**Scientist:** The target is a VOC family protein from Kribbella: MEDPSKTTPRAASEDLGMGRIVHVEIVAEDHDRAAKFYREVFAWEVTPAPVPDGYLLAATGPGEGIDGAIMSSRYQSQPTIAWIEVDDLQATLEGARAAGGTPIGEIQDLPGVGRLSYLRDTEGVLVGLRQA

The starting nanobody, numbered sequentially along its chain, is: QVQLQESGGGLVQAGGSLRLSCAGSGRIDDDYTMAWFRQAPGKEREFVSSINWGDGRTVYRDSVKGRFTIARDNAANAVYLQMNSLKPEDTAVYYCAAFIGPYLPYYWGQGTQVTVSS

A model of the two together, with the target as the first chain:
């Protein structure tokens, strides 16, 4: 699956806590109405995920950038959730705790997707983490 | 780790009311959403209502708006569903659930049967 964990020598491939935003969820009171807006204004291709209900995958365009989702507020009330992909989820959560953040919930293993978790950063913002 | 147990189901005539309770054990973080789902025989489980544990925001399935009210009591570690003006189509097993996001199975109760007779 991943990682090469290990990179040494450190000067050549230092990977201390690197992580990229790979997915963004937009939470909406009416996710279908929101989908219409993003299709019309930005030409996003927005389609239902096979599961769960009320979760719409958003392909935001070709090329560089990231894709996301538009989802029902039935699942979460924070308006936007960024998802960061990391090499070592457990180590990242331990580091986040040491840095003043708060891991939220448990690590969940979703076959075919990876391991997922949430944390609240020092400002109280909920962030998703994924280890593929 | 959260464990959830529903209670309050039963048999009621159309137009009647029931109040479901969901008792949680274990800590529920403010970012969790607590929800009720229901499943009628031969049908898929469907969303009924949810409430965010921290901020109390609620969402309702359209067919229950104005008839059902979800509430939380953080001190009692519990969620409630007040069901008024019940209709035969509300007959189902009702499940309490807790989740932070939509993708993962989280915590589910065992369900409580609600039967609405015409």
């Amino acid at each position: 699956m991943e990682d090469p964990s290990k990179t040494t020598p450190r000067a050549a491939s230092e990977d201390l806590g690197m992580g990229r935003i790979v997915h963004v969820e937009i939470v909406a009171e009416d996710h279908d109405r929101a989908a219409k807006f993003y299709r019309e204004v930005f030409a996003w291709e927005v389609t239902p995920a096979p599961v769960p209900d009320g979760y719409l995958l958003a392909a935001t365009g070709p090329g560089e950038g990231i894709d996301g989702a538009i989802m029902s507020s039935r699942y979460q009330s924070q308006p936007t959730i960024a998802w960061i992909e990391v090499d070592d989820l457990q180590a990242t959560l331990e580091g986040a705790r040491a840095a003043g953040g708060t891991p939220i919930g448990e690590i969940q293993d979703l076959p075919g997707v990876g391991r997922l978790s949430y944390l609240r950063d020092t400002e109280g913002v909920l962030v998703g983490l994924r280890q593929a | 780790q959260v464990q959830l147990q529903e209670s309050g189901g039963g048999l009621v005539q159309a137009g009647g009311s029931l109040r479901l309770s969901c008792a949680g054990s274990g800590r529920i973080d403010d970012d969790y959403t607590m929800a009720w789902f229901r499943q009628a025989p031969g049908k898929e489980r469907e969303f009924v209502s949810s409430i965010n544990w921290g901020d109390g925001r609620t969402v309702y399935r359209d067919s229950v708006k104005g008839r059902f009210t979800i509430a939380r009591d953080n001190a009692a570690n519990a969620v409630y569903l007040q069901m008024n003006s019940l209709k035969p189509e509300d007959t189902a097993v009702y499940y309490c659930a807790a989740f932070i996001g939509p993708y993962l199975p989280y915590y589910w109760g065992q369900g409580t049967q609600v039967t609405v007779s015409s």

All structures and outcomes here are computed, not measured, and real binding may differ.

Does S50T strengthen the nanobody's binding to the target?

Colleague: No, predicted binding gets weaker. The binder's S50, in CDR2, hydrogen bonds to the backbone of target R74, whereas threonine only grazes that residue. It keeps a hydroxyl, but its extra methyl may spoil the geometry. The starting design remains the parent.

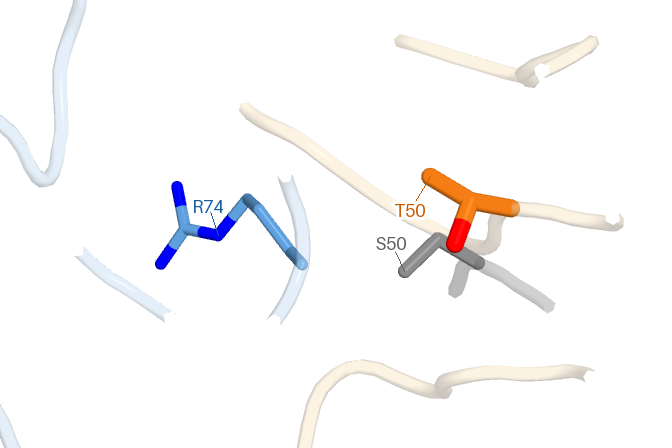
S50T beside target R74, with the old side chain gray, the new one orange and the target blue. Each close-up shows one of several predicted models, with close polar atoms joined by dashes; the discussion ignores those that don't recur across predictions.

Scientist: True or false: D31T, F99W, I100V and Y103K together would cost some binding.

Colleague: True, the predicted loss is large. In the parent's CDR1, D31 forms a salt bridge with target R120, a backbone hydrogen bond with Q76 and a contact with L126. In CDR3, F99 rests on target Y75, I100 on target I104 and Y118, and Y103 on target Y55 and L110. The variant has no reliable placement, so no single swap can be blamed.

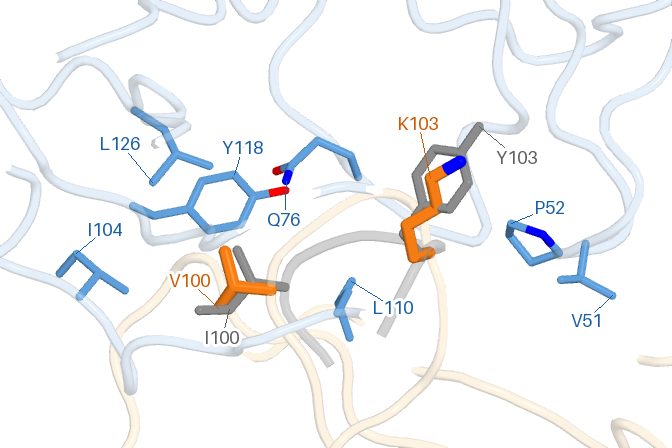
Y103K and I100V with target V51, P52, Q76, I104, L110, Y118 and L126.

Scientist: Is the I100Y variant worse at binding than the parent?

Colleague: Yes, far worse in the prediction. The binder's I100 lies against target I104 and Y118 while its backbone bonds to Q76. With tyrosine, no convincing complex emerges. Perhaps this hydrophobic patch has no room for a long ring with a polar tip.

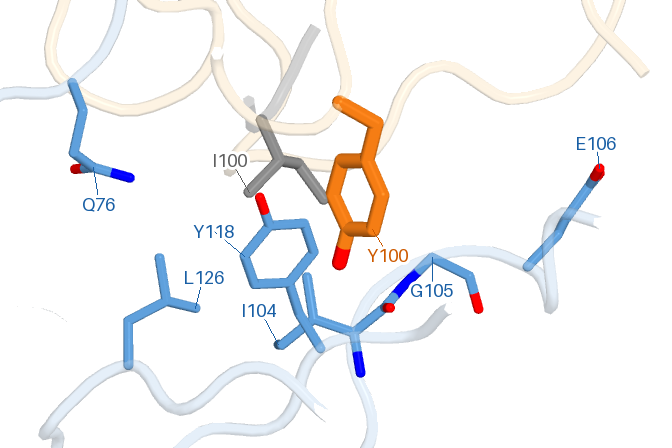
I100Y among target Q76, I104, Y118 and L126.

Scientist: Should I expect R57M to boost binding?

Colleague: No, expect little change. The binder's R57, in CDR2, only brushes target S77. Methionine settles against it, but covering a small polar residue probably earns little. The parent keeps arginine.

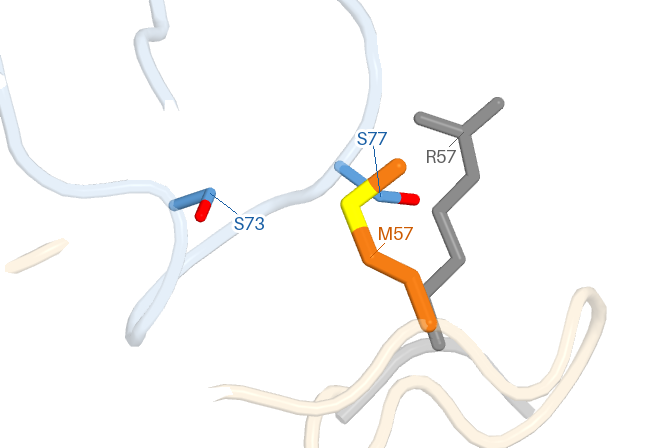
R57M near target S73 and S77.

Scientist: Would D30Q hurt how this binder sticks?

Colleague: No, it's predicted to help, actually. The binder's D30, in CDR1, has no lasting contact, while glutamine lies against target R120. An acid might seem the natural partner for arginine, but the longer neutral side chain apparently reaches it better. This variant becomes the parent.

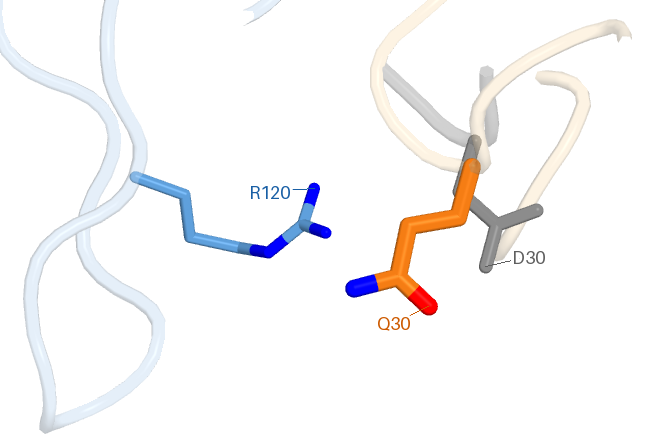
D30Q beside target R120.

Scientist: Does combining Q30D, N52F, G54S and D55N strengthen binding?

Colleague: No, modelled binding gets much weaker. Q30D undoes the new contact with target R120. In CDR2, N52 and D55 both give up hydrogen bonds to target S77: F52 instead leans on target Y75, Q76 and S77, and N55 finds no stable partner. Binder position 54 has none either way. The binder's D29 also loses target I104 and R120, and its D31 loses the backbone bond to Q76. Added bulk seems a poor trade for these contacts, though the swaps' shares are unclear.

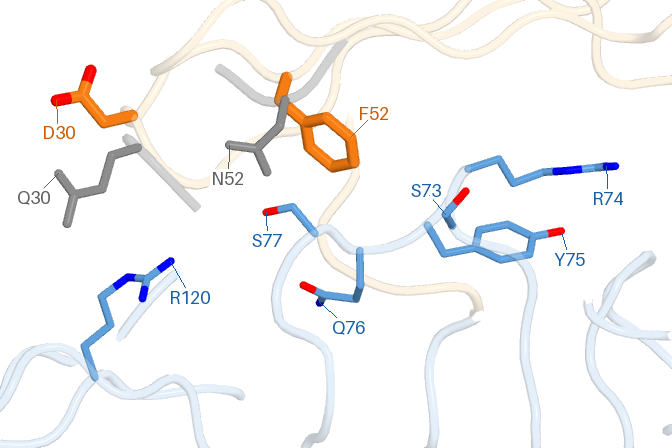
N52F and Q30D with target S73 through S77 and R120.

Scientist: True or false: P102A would cost the binder some of its binding.

Colleague: False; it's predicted to gain. The binder's P102, in CDR3, touches target P52, Y55, M71 and Y75. Alanine keeps all but P52, and binder L104 loses a backbone hydrogen bond to target Q108. These contacts don't explain the gain, though removing proline's ring might let the loop sit more comfortably. A102 joins the parent.

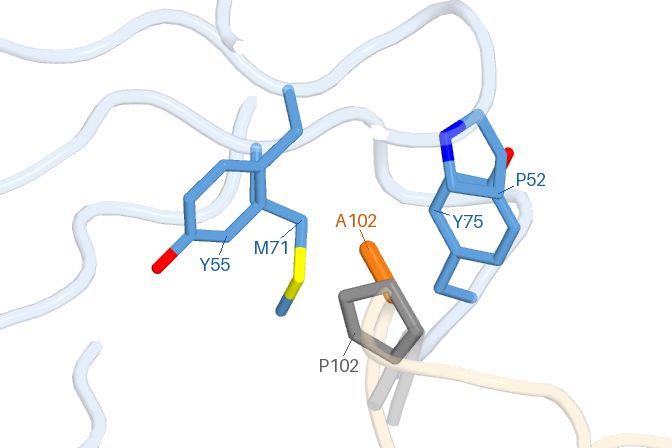
P102A with target P52, Y55, M71 and Y75.

Scientist: Is a variant with D31N, F99I, Y103V and L104N worse than the parent?

Colleague: No, it's predicted to be better. The binder's N31 replaces the salt bridge to target R120 with a hydrogen bond and keeps Q76 and L126. I99 sits on target Y75, as phenylalanine did. Binder positions 103 and 104 both leave target L110: V103 meets target Y55, and N104 hydrogen bonds to target Q108, a natural pairing of amides. Binder P105 takes over from Y106 in packing against Q108, and A102 loses target M71. CDR3 may fit better this way, but the round isolates no swap. All four carry forward.

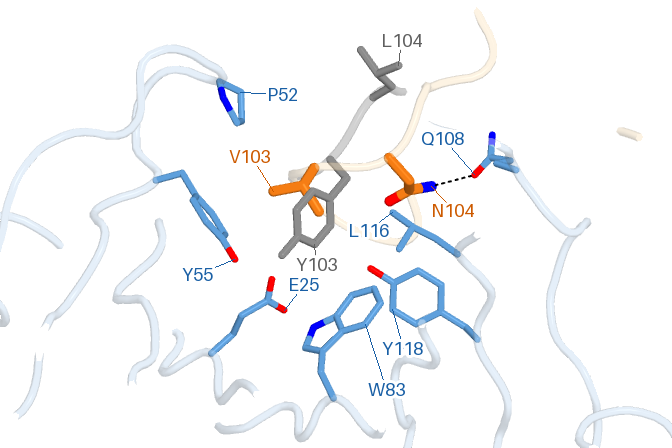
Y103V and L104N with target residues including Y55, Q108, L116 and Y118.

Scientist: Should I expect a boost from N31W, S50Q, D55Y and P105H?

Colleague: No, expect a steep decline. In the parent, N31 hydrogen bonds to target Q76 and R120, S50 to target R74, D55 to target S77, and the P105 backbone to target Q108. The variant cannot be placed with confidence. Every replacement is larger, so crowding at these polar sites is plausible.

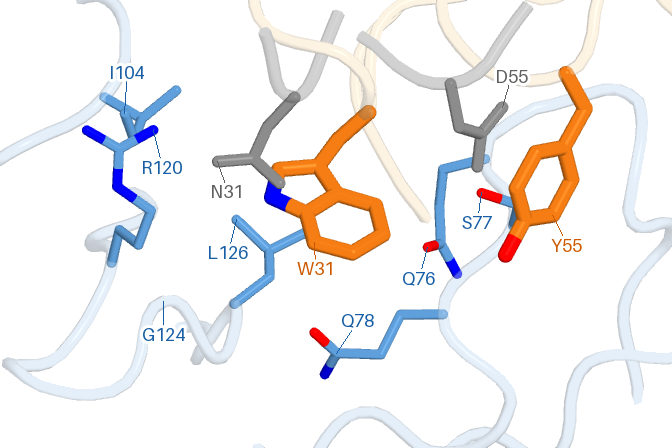
N31W and D55Y with target residues including Q76, S77, R120 and L126.

Scientist: Would A102P hurt binding in the current parent?

Colleague: Yes, it's predicted to hurt. The binder's A102 touches target Y55 and Y75. Proline adds target P52 and M71, while binder I100 loses target L126. Alanine is thus favored in both versions of the loop, even though proline touches more of the target.

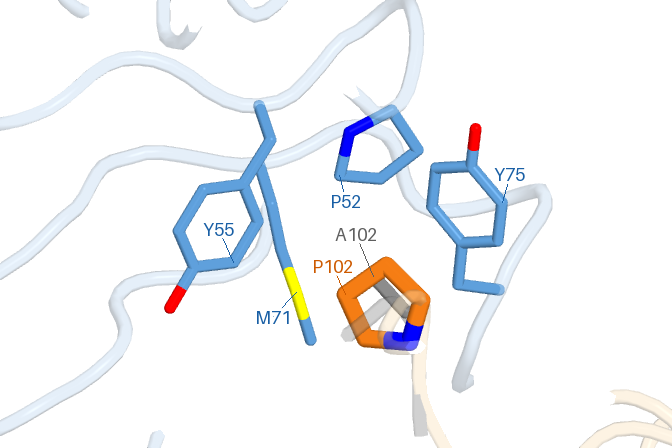
A102P with target P52, Y55, M71 and Y75.

Scientist: Does N104K strengthen binding?

Colleague: No, computed binding weakens. The binder's N104 hydrogen bonds to target Q108, whereas lysine merely skims Q108 and L110. Binder Y106 regains Q108, but V103 loses target Y55. The short amide probably suits this spacing better than a long, charged chain.

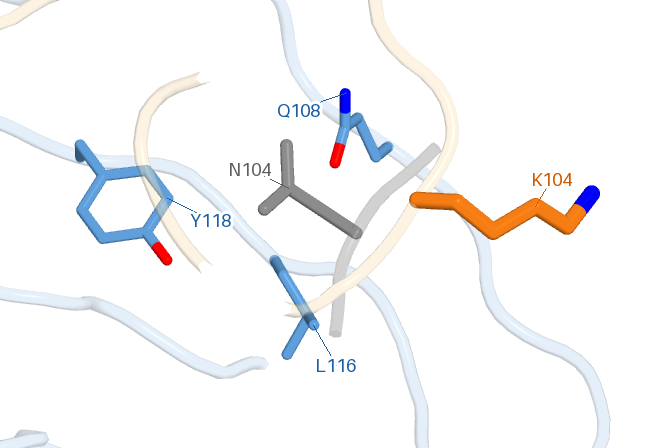
N104K near target Q108, L116 and Y118.

Scientist: True or false: S50Y would cost some binding.

Colleague: True, a great deal is predicted to be lost. The binder's S50 bonds to the backbone of target R74, and tyrosine leaves no trustworthy pose. Since threonine also does worse, a hydroxyl alone seems insufficient; small size probably matters so close to the target's backbone.

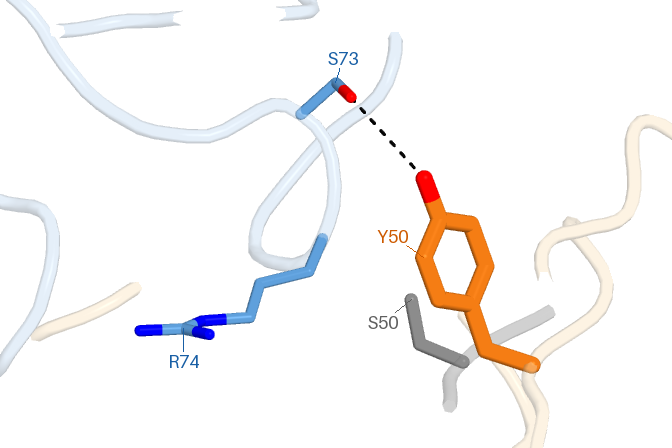
S50Y beside target S73 and R74.

Scientist: Is the variant with N31I, S50W, D55E and I99L worse than the parent?

Colleague: Yes, it's predicted to be far worse. The parent's N31, S50 and D55 hydrogen bond to target R120, R74 and S77 respectively, and its I99 covers target Y75. The variant's position is too uncertain to read new contacts. S50W is a suspect, given the other swaps there, but this round doesn't separate it.

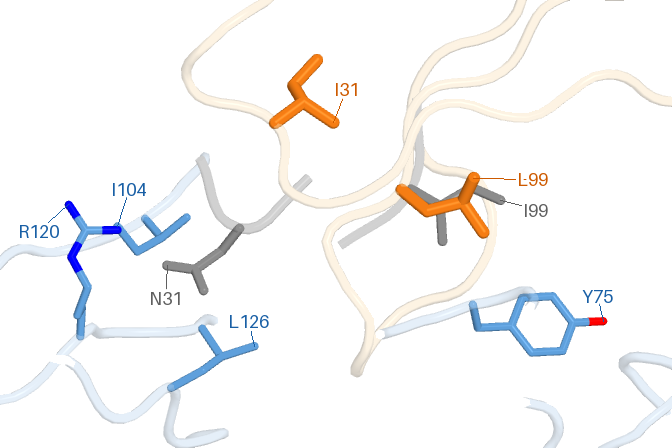
N31I and I99L laid onto the parent's pose, with target Y75, I104, R120 and L126.

Scientist: Should I expect G101I to boost binding?

Colleague: No, expect a large drop. The binder's G101, in CDR3, hardly meets target Y118. Isoleucine reaches target W83, L116, S117 and Y118, but the nanobody shifts. Despite new contacts, such as binder R57 bonding to the backbone of target S73, the binder's D29 and Q30 lose target R120, and D29 loses target I104. The side chain seems to fit only at CDR1's expense.

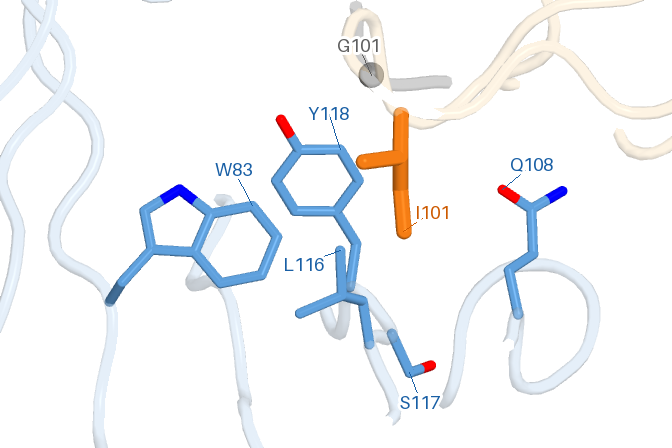
G101I with target W83, Q108, L116, S117 and Y118.

Scientist: Would G101W hurt how the binder sticks?

Colleague: Yes, it's predicted to hurt badly. Where glycine sits lightly by target Y118, tryptophan yields no dependable arrangement. Its rings may need more space than this binding mode allows.

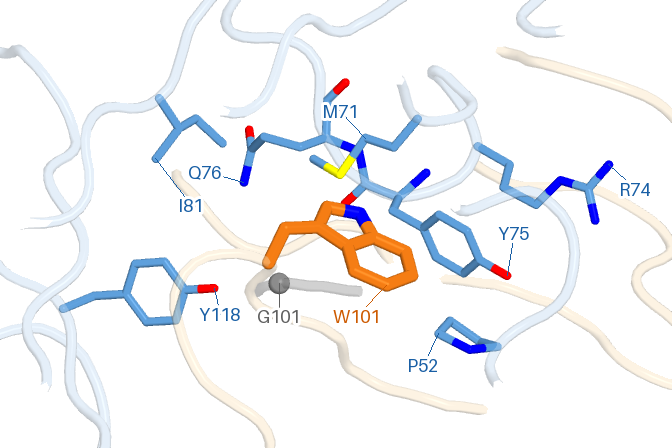
G101W laid onto the parent's pose, with target residues including M71, Y75, I81 and Y118.

Scientist: Do V59T, G101D, V103P and N104R together strengthen binding?

Colleague: No, predicted binding falls sharply. In CDR2, V59 touches target S73 and R74, while threonine keeps only R74. Binder D101 hydrogen bonds to target Y118 but sits near target E25, where the negative charges should repel. P103 spreads from target Y55 onto V51, P52 and Y75, and R104 trades the bond to target Q108 for a faint touch on V51. The pose moves, and binder D29 and Q30 again lose target R120. Any of the swaps could contribute.

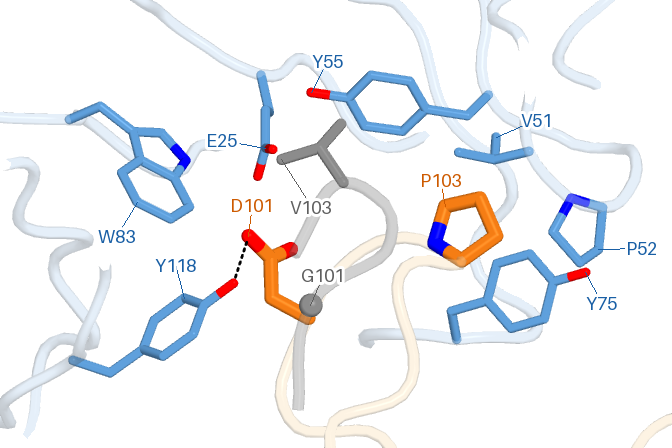
V103P and G101D, the old binder laid onto the new pose, with target E25, V51, P52, Y55, Y75 and Y118.

Scientist: True or false: G101Q would cost some binding.

Colleague: True, the modelled loss is large. Glutamine presses on target Y118, which glycine only grazes, and the binder shifts. Its R57 gains contacts with target S73 and S77, but D29 and Q30 let go of target R120. Aliphatic, aromatic and polar replacements all fare badly, suggesting that the loop needs glycine's small size or backbone freedom.

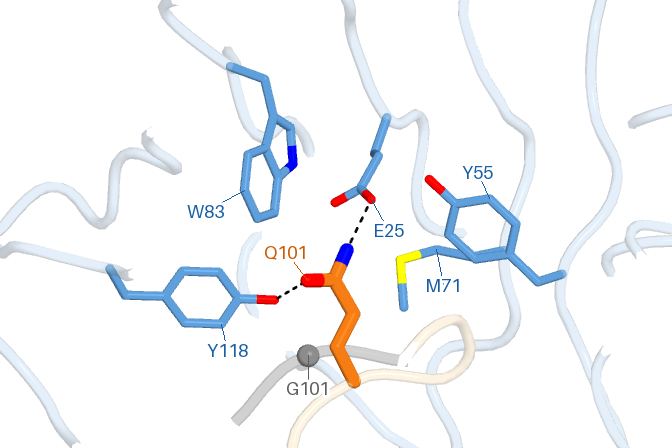
G101Q with target E25, Y55, M71, W83 and Y118.

Scientist: Is the Y106H variant worse at binding than the parent?

Colleague: No, they're predicted to be comparable. The binder's Y106, in CDR3, rests on target Y75. The smaller histidine scarcely reaches it, while binder A102 picks up target M71. That ring contact may be dispensable, or its loss offset. The parent keeps tyrosine.

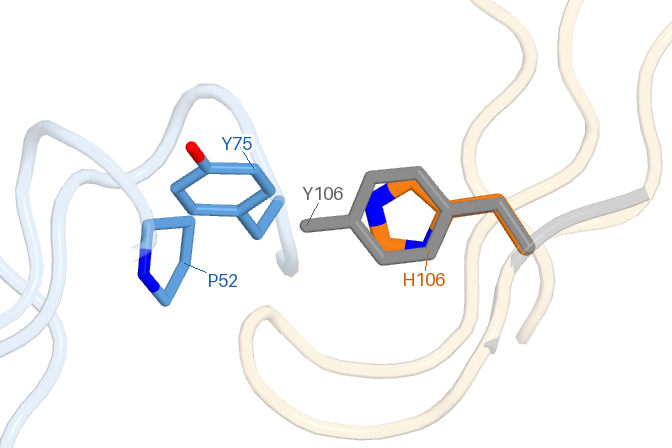
Y106H near target P52 and Y75.

Scientist: Which design comes out best overall?

Colleague: The one carrying D30Q, D31N, F99I, P102A, Y103V and L104N, which has a confidently modelled interface and is predicted to bind far better than the start: QVQLQESGGGLVQAGGSLRLSCAGSGRIDQNYTMAWFRQAPGKEREFVSSINWGDGRTVYRDSVKGRFTIARDNAANAVYLQMNSLKPEDTAVYYCAAIIGAVNPYYWGQGTQVTVSS

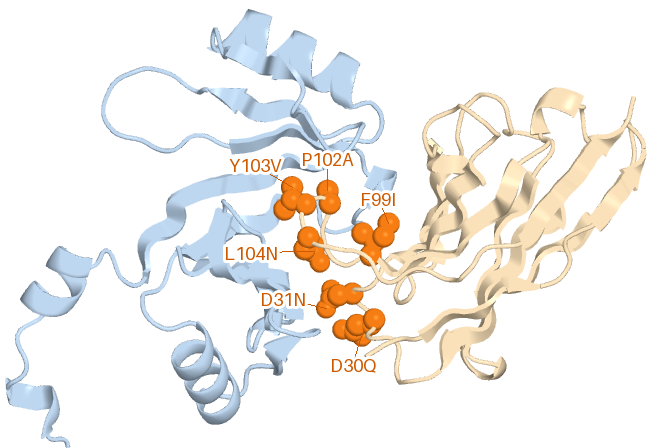
The final complex, with the target pale blue, the binder pale orange and side chains that differ from the start as orange spheres.

Scientist: So what does this target want from a binder?

Colleague: The predictions favor compact polar side chains along the target's R74 to S77 stretch: binder T33 and S50 bonding to its backbone, and N52 and D55 to S77. Around target R120, they favor binder D29 for a salt bridge, Q30 for packing and N31 for a hydrogen bond.

In CDR3, they favor modest hydrophobic side chains: I99 on target Y75, I100 on target I104, Y118 and L126, and A102 and V103 on target Y55. The binder's N104 amide and P105 engage target Q108. N31, I99 and V103 are supported only as part of a group, while binder positions 57 and 106 each tolerate the swap tried.

They disfavor anything larger than serine among the swaps at binder position 50, tyrosine at 100, proline at 102, lysine at 104 and every replacement tried for G101. Extra contacts at one position are a poor guide, especially when the binder shifts and CDR1 loses its hold on target R120.